Substitutions in a minibinder against a DUF2505 domain-containing protein

The target was a DUF2505 domain-containing protein from Pseudonocardiaceae.

Target sequence: MASRIEHRAEYPNGVSEVFRAETSEEALTARLAEIGGKNSALLSHSADDDGARYTLRQGIEADKLPQIVRKLQPGDLYVDREHTFTRDGDGYTGTARATVSGMPGEITARTELRPRGDGSVVETRGEVKVRIPLVGGKLESFVAGELTKLLAREAQFSREWLGRAAR

Starting binder sequence: SRKLTRKEVIYMFTIVALYAKHATKEELEEVYEEMKEFVKNSEDPEEALKWVEELFEELFARF

Here is the predicted structure of the unmutated complex.
Amino acid sequence: MASRIEHRAEYPNGVSEVFRAETSEEALTARLAEIGGKNSALLSHSADDDGARYTLRQGIEADKLPQIVRKLQPGDLYVDREHTFTRDGDGYTGTARATVSGMPGEITARTELRPRGDGSVVETRGEVKVRIPLVGGKLESFVAGELTKLLAREAQFSREWLGRAAR
Amino acid sequence: SRKLTRKEVIYMFTIVALYAKHATKEELEEVYEEMKEFVKNSEDPEEALKWVEELFEELFARF
């Protein structure tokens, strides 16, 4: 059974401003520097008013892992995230897919960015699916929880970014 | 029914190590038993089981 991710972030900014804060090269680079981890990078990026496609890499530092893990895996681990956004009516819809290097499992999500009153709302729904037979028990739920926390940190970054950039 | 690769075993060790930072001793004991079963379907179960014992000896040392 796959563990689910659900997150909602509200912004006082309009849809176009939020879209740029979530997808611009400058914003993504700044976000990676603040919350992306060791050896993070924006691997590819394309964006305009009608949509965006980008790939992020975020790292897990090897020196924070147990000694046996470091012996068996001498390099750092990476999570690669591919994101797309497409204009859809008065907002945008997006998809995300994340993979961990060396692991066939998959994390997928869908996002909707819509007007709400004078501002906007971003709603994300996703799943953690692991192709390894170990069931989704405590580990899968833990990963889903950590990803939900990451989405909240990213939304907080975007809110702060929009407050500073709007000045 | 497919065998777990060496990389898949090591990946799961990494997730377990992260989980252990937040788990109670009892929760970690449950995962330890699950990991011993998990590695039986790997390419080299005897080697992988030795790695599980080494990993959890280290993880349990904090309690």

All structures and effects on binding were computed rather than measured, each outcome reflecting how a structure prediction model judged the interface.

1. Substituting binder Ile10 to Thr and Leu55 to Tyr weakened the modelled interaction, so the starting design remained the parent, the best design so far. In helix 1, Ile10 had lain against target Leu72 and Gln73, whereas Thr met Val69 and Leu72. In helix 3, Tyr55 still reached target Pro66 and Ile68, but binder Glu54 and Glu58 lost their packing there. Either reduced hydrophobicity at position 10 or crowding at 55 could have been responsible.

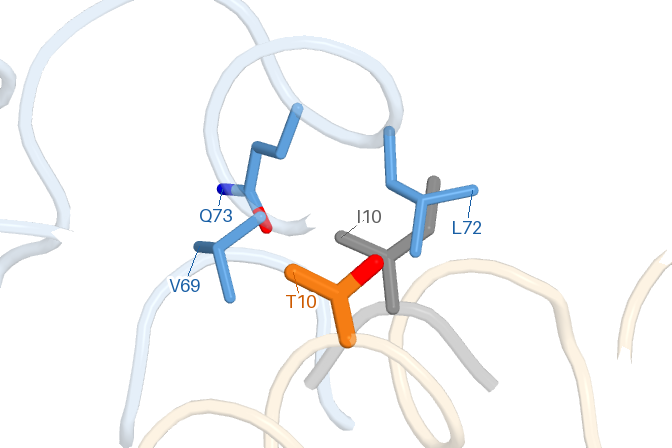
Ile10 to Thr near target Val69, Leu72 and Gln73, with the old side chain gray, the new one orange and target residues blue. Throughout, dashed lines are the polar contacts of just the one model drawn; a bond that most other predictions lack is treated as absent in the text.

2. The mutant combining Phe38 to Ala and Trp51 to Phe scored about level with the parent and was set aside. Ala38, in helix 2, only grazed target Ile132, which the ring had covered. In helix 3, Phe51 kept the contact with target Leu72 and added Ile68. Both substitutions may have been tolerated, or their effects may have cancelled.

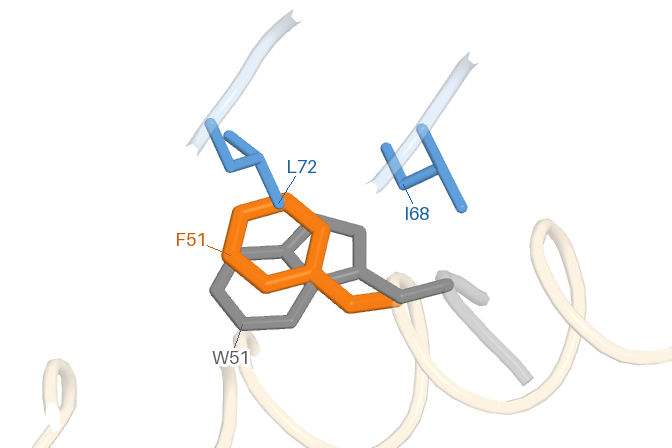
Trp51 to Phe beside target Ile68 and Leu72.

3. With Phe13 to Trp and Glu30 to Ile, the modelled interface deteriorated sharply, and the parent was kept. Phe13 in helix 1 had skimmed target Val69, while Glu30 in helix 2 had formed a salt bridge with target Lys138. Ile cannot make that bridge and Trp may have been too bulky, but the mutant could not be placed reliably on the target, leaving the cause uncertain.

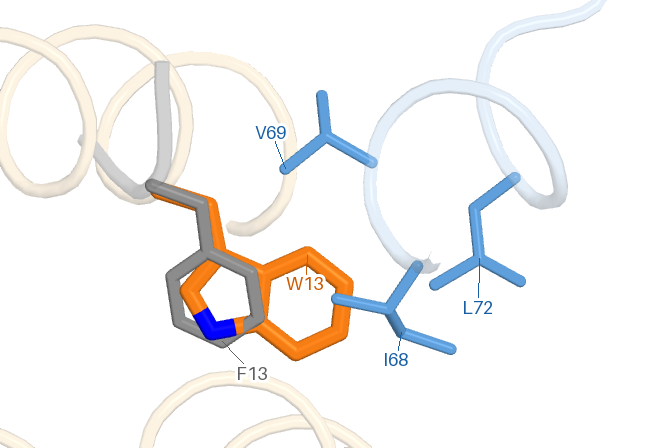
Phe13 to Trp with target Ile68, Val69 and Leu72.

4. Tyr11 to Phe was predicted to stabilize the complex, and this mutant became the parent. Both rings rested on target Met103, so removing the hydroxyl probably suited the nonpolar surroundings of this helix 1 position. Elsewhere, binder Arg6 gained a hydrogen bond to the backbone of target Leu72 and binder Met35 reached target Val135, although binder His22 left target Phe142.

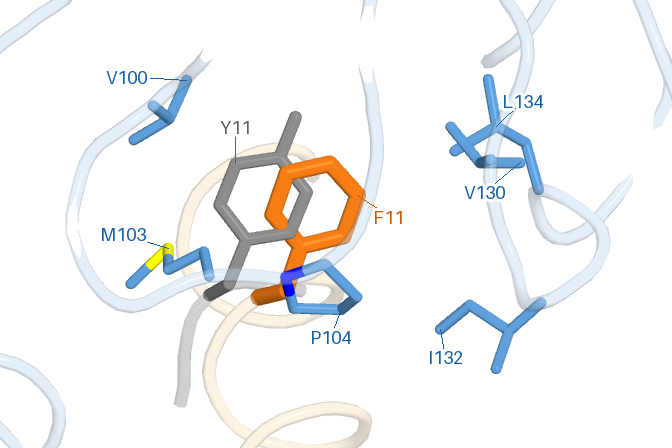
Tyr11 to Phe among target Val100, Met103, Pro104, Val130, Ile132 and Leu134.

5. Two charge reversals, Glu30 to Lys and Glu58 to Arg, together scored below the parent and were dropped. Lys30 lost the salt bridge to target Lys138. In helix 3, Glu58 had contacted target Pro66 and hydrogen-bonded to the backbone of Gln67, whereas Arg merely brushed Gln67. Both sites appeared to suit an acid, though their contributions were not separated.

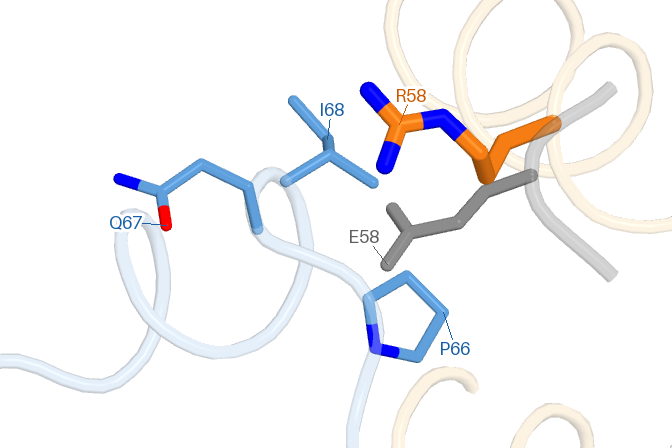
Glu58 to Arg near target Pro66, Gln67 and Ile68.

6. The modelled interaction became far weaker with Thr14 to Trp and Tyr19 to Lys, and neither was retained. In the parent's helix 1, Thr14 touched target Leu77, and Tyr19 lay across target Lys138, Leu139 and Phe142. No dependable arrangement emerged for the mutant. Trp may have overfilled its site, while Lys would have removed an aromatic surface and brought positive charge near target Lys138.

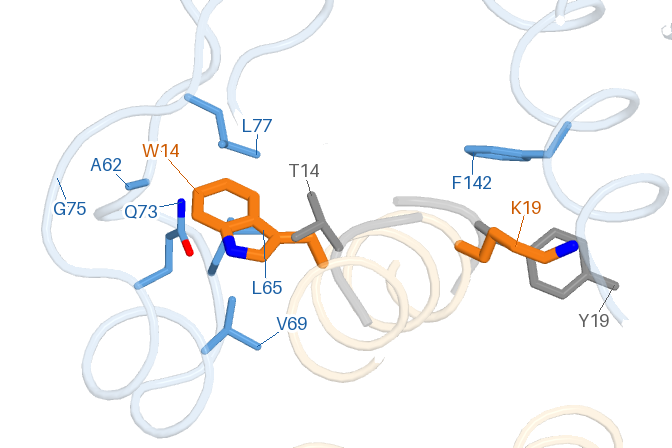
Thr14 to Trp and Tyr19 to Lys, with target residues including Leu65, Val69, Leu77 and Phe142.

7. Arg2 to Ala with Lys21 to Trp left predicted binding essentially unchanged, and the parent stood. Ala2, in the binder's opening loop, gave up a hydrogen bond to the backbone of target Arg131. Trp21 in helix 1 was as marginal to target Lys64 as Lys had been, suggesting that a large ring offered little at this edge.

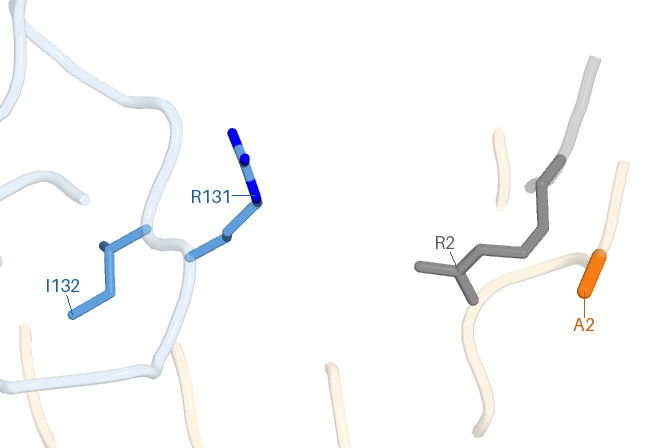
Arg2 to Ala beside target Arg131 and Ile132.

8. Glu8 to Gln made no appreciable difference to the modelled interface and was not adopted. Glu8 in helix 1 had leaned on target Pro104 and Ile132, while the neutral amide kept only a glancing contact with Pro104. That packing may have mattered little, or a new contact between binder Ile15 and target Leu139 may have compensated.

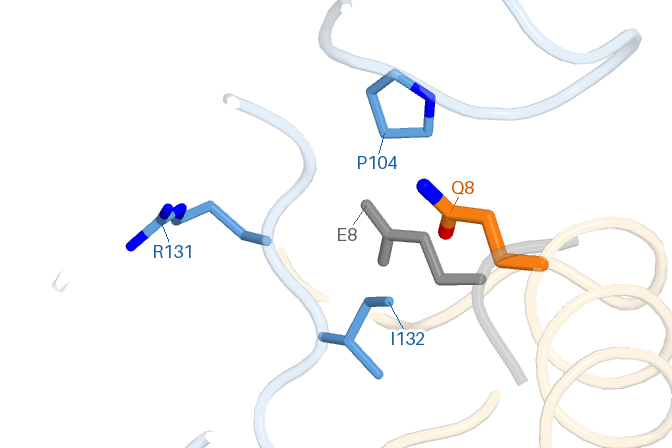
Glu8 to Gln near target Pro104, Arg131 and Ile132.

9. The mutant carrying Glu8 to Asp and Thr14 to Ile scored far above the parent and replaced it. Asp8 left target Pro104 but kept Ile132 and formed a salt bridge with Arg131. Ile14 retained target Leu77 and added Val69. The shorter acid plausibly positioned its charge better, and Ile offered hydrocarbon in place of a hydroxyl to nonpolar neighbours, but neither substitution was tested alone.

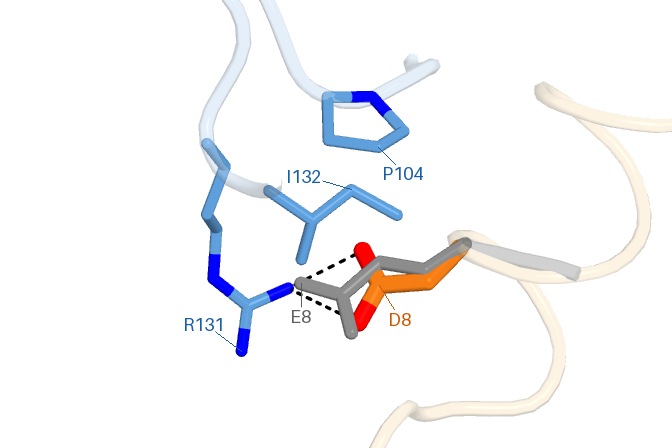
Glu8 to Asp near target Pro104, Arg131 and Ile132.

10. Ala17 to Ser was predicted neither to stabilize nor to destabilize the complex, so Ala stayed. Both small side chains sat against target Pro66 from helix 1, and the added hydroxyl apparently found no useful partner.

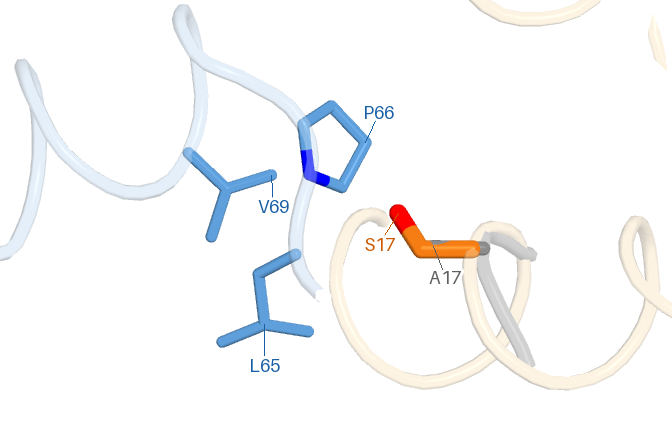
Ala17 to Ser with target Leu65, Pro66 and Val69.

11. After Arg62 to Glu, the modelled interaction was about as strong as before, and the parent was unchanged. Neither residue, near the end of helix 3, engaged the target consistently, which probably explained the tolerance of opposite charges.

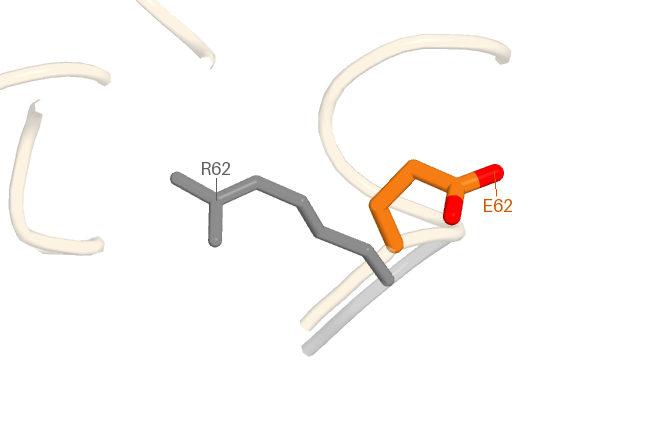
Arg62 to Glu, with no target residue close enough to be drawn.

12. Leu18 to Phe and Leu55 to Arg were together predicted to destabilize the complex greatly and were discarded. Phe18 in helix 1 kept target Phe142 and added Leu65 and Pro66, while Arg55 held target Ile68 but lost Pro66. Binder Asp8 also lost its bridge to target Arg131, and binder Ile14 parted from target Leu77. The larger ring, or a charge on a nonpolar patch, may have shifted the binder.

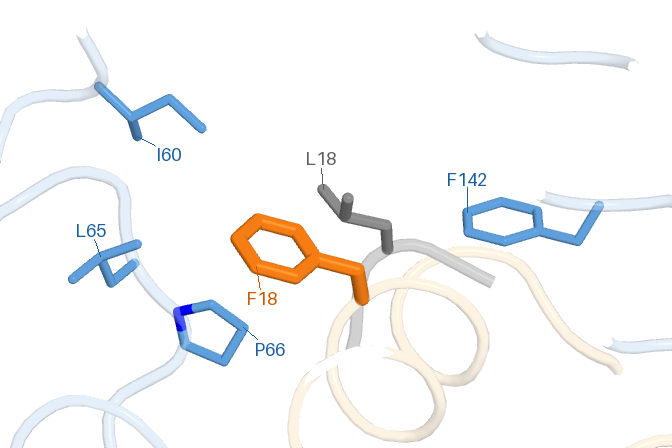
Leu18 to Phe among target Ile60, Leu65, Pro66 and Phe142.

13. The Phe38 to Ile mutant scored on a par with the parent and was not carried forward. The side chain's contact moved from target Ile132 to the adjacent Pro133, suggesting that this target loop did not require an aromatic partner.

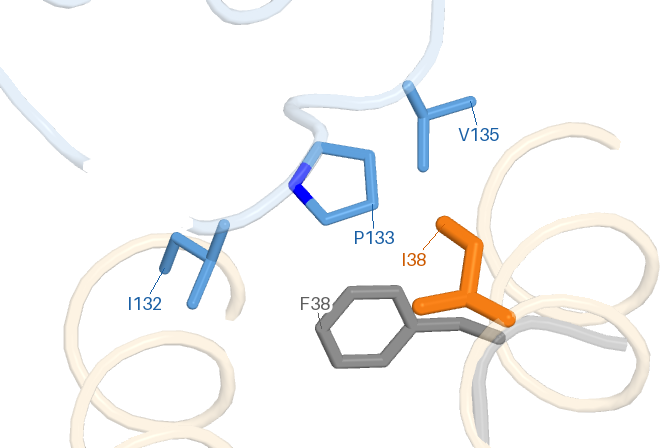
Phe38 to Ile beside target Ile132, Pro133 and Val135.

14. With Arg2 to Tyr and Ile10 to Ser, the modelled interface deteriorated severely, and the parent remained. Tyr2 removed a positive charge near target Arg131 and contacted both that residue and Ile132. Ser10 kept target Leu72 but lost Met103, and binder Phe11 separated from target Val100. Together with mutant 1, this suggested that small polar residues suited position 10 poorly, although both tests included a second substitution.

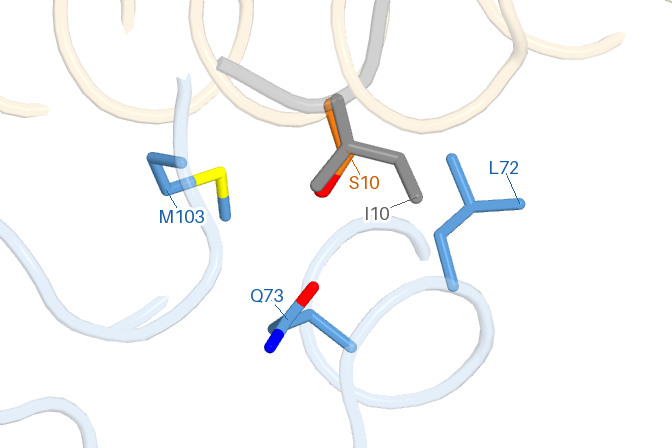
Ile10 to Ser near target Leu72, Gln73 and Met103.

15. Phe13 to Met with Arg62 to Glu strengthened the modelled interaction, and both entered the parent. Met13 preserved the ring's contacts with target Ile68 and Val69 and extended to Leu72, while binder Asp8 and Ile15 gained target Pro104 and Ile132, respectively. Glu62 made no lasting contact and had been neutral alone, so the gain probably came from the flexible Met fitting this hydrophobic target helix.

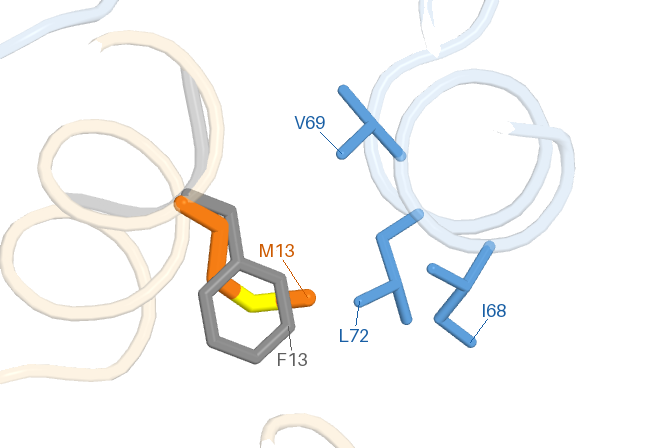
Phe13 to Met with target Ile68, Val69 and Leu72.

16. Glu58 to Lys scored below the parent, so Glu was kept. The acid had nestled against target Pro66 and Gln67 and hydrogen-bonded to the backbone of Gln67 and Ile68; Lys maintained none of this. A carboxylate can cap the exposed backbone amides at the start of a helix, whereas Lys and Arg cannot, which would also fit mutant 5.

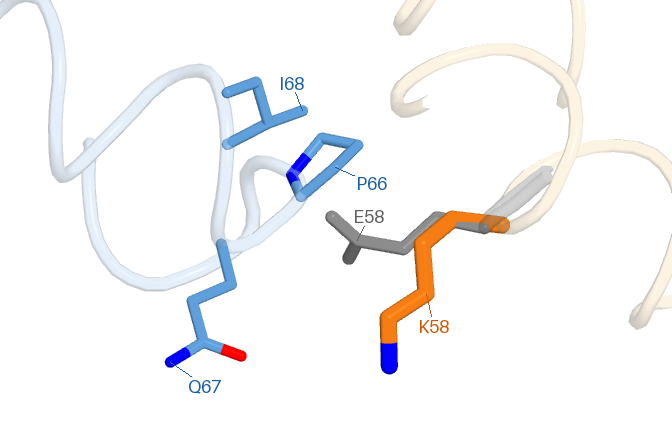
Glu58 to Lys near target Pro66, Gln67 and Ile68.

17. The modelled interface neither improved nor deteriorated with Lys3 to Pro and Glu27 to Asp, and both were left out. Loop position 3 remained only loosely associated with target Arg131. In helix 2, Asp27 preserved both the negative charge and the contact with target Lys138, consistent with a conservative exchange.

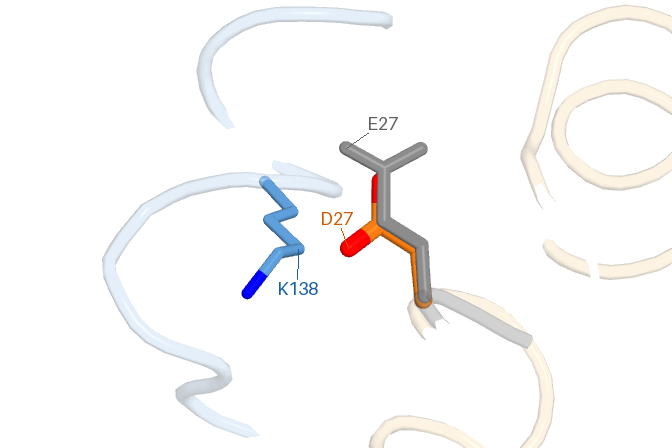
Glu27 to Asp beside target Lys138.

18. Combining Phe38 to Ala with Trp51 to Leu made the modelled interaction weaker, and the parent was retained. Ala38 kept target Pro133 but lost Arg131 and Ile132, while Leu51 kept target Leu72 and added Ile68. Binder Arg2 and Lys7 also lost hydrogen bonds to target Arg131 and Gln73, respectively. Since Ala38 had been tolerated alongside Phe51, an aromatic residue at 51 may have mattered, although the parents differed.

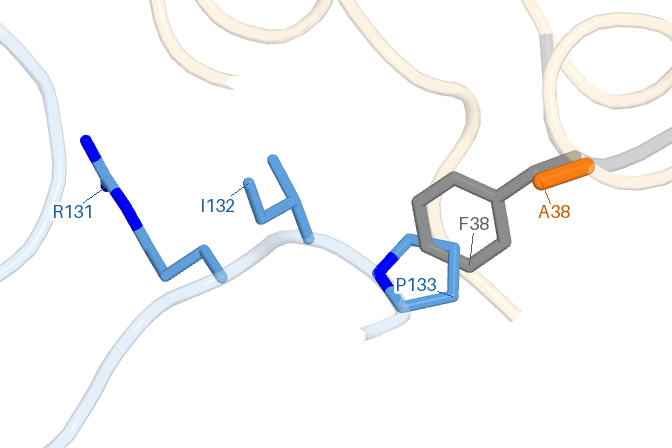
Phe38 to Ala beside target Arg131, Ile132 and Pro133.

The best design overall was mutant 15, whose confidently modelled interface scored far above that of the starting binder. It carried Glu8 to Asp, Tyr11 to Phe, Phe13 to Met, Thr14 to Ile and Arg62 to Glu.

Final binder sequence: SRKLTRKDVIFMMIIVALYAKHATKEELEEVYEEMKEFVKNSEDPEEALKWVEELFEELFAEF

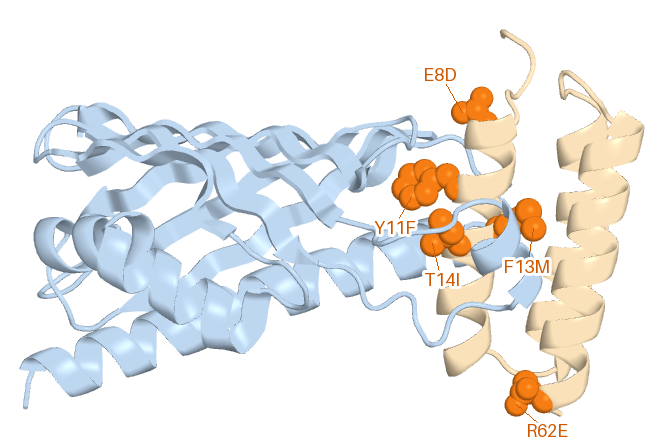
The final complex, with the target pale blue, the binder pale orange and side chains that differ from the start as orange spheres.

The predictions favored a binder whose first helix presented a closely fitted hydrophobic face. This meant Ile10 against target Leu72 and Met103, Phe rather than Tyr at 11 among target Val100, Met103, Pro104 and Val130, and medium-sized nonpolar residues, Met13 and Ile14, around target Val69. Binder Leu18 and Tyr19 continued that face to target Phe142, while binder Trp51 and Leu55 together covered target Pro66, Ile68 and Leu72. Acids were favored around this core: Asp8 for target Arg131, Glu30 for target Lys138 and, on the most direct evidence, Glu58 for the backbone of target Gln67 and Ile68.

Binder positions 3, 17, 21, 27 and 62 tolerated the substitutions tried, and 38 accepted Ile. The predictions argued against positive charge at 58. On the less certain evidence of paired substitutions, they also disfavored small polar residues at 10, Trp at 13 or 14, added bulk at 18 or 55, loss of the ring at 51, and positive charge at 19, 30 or 55.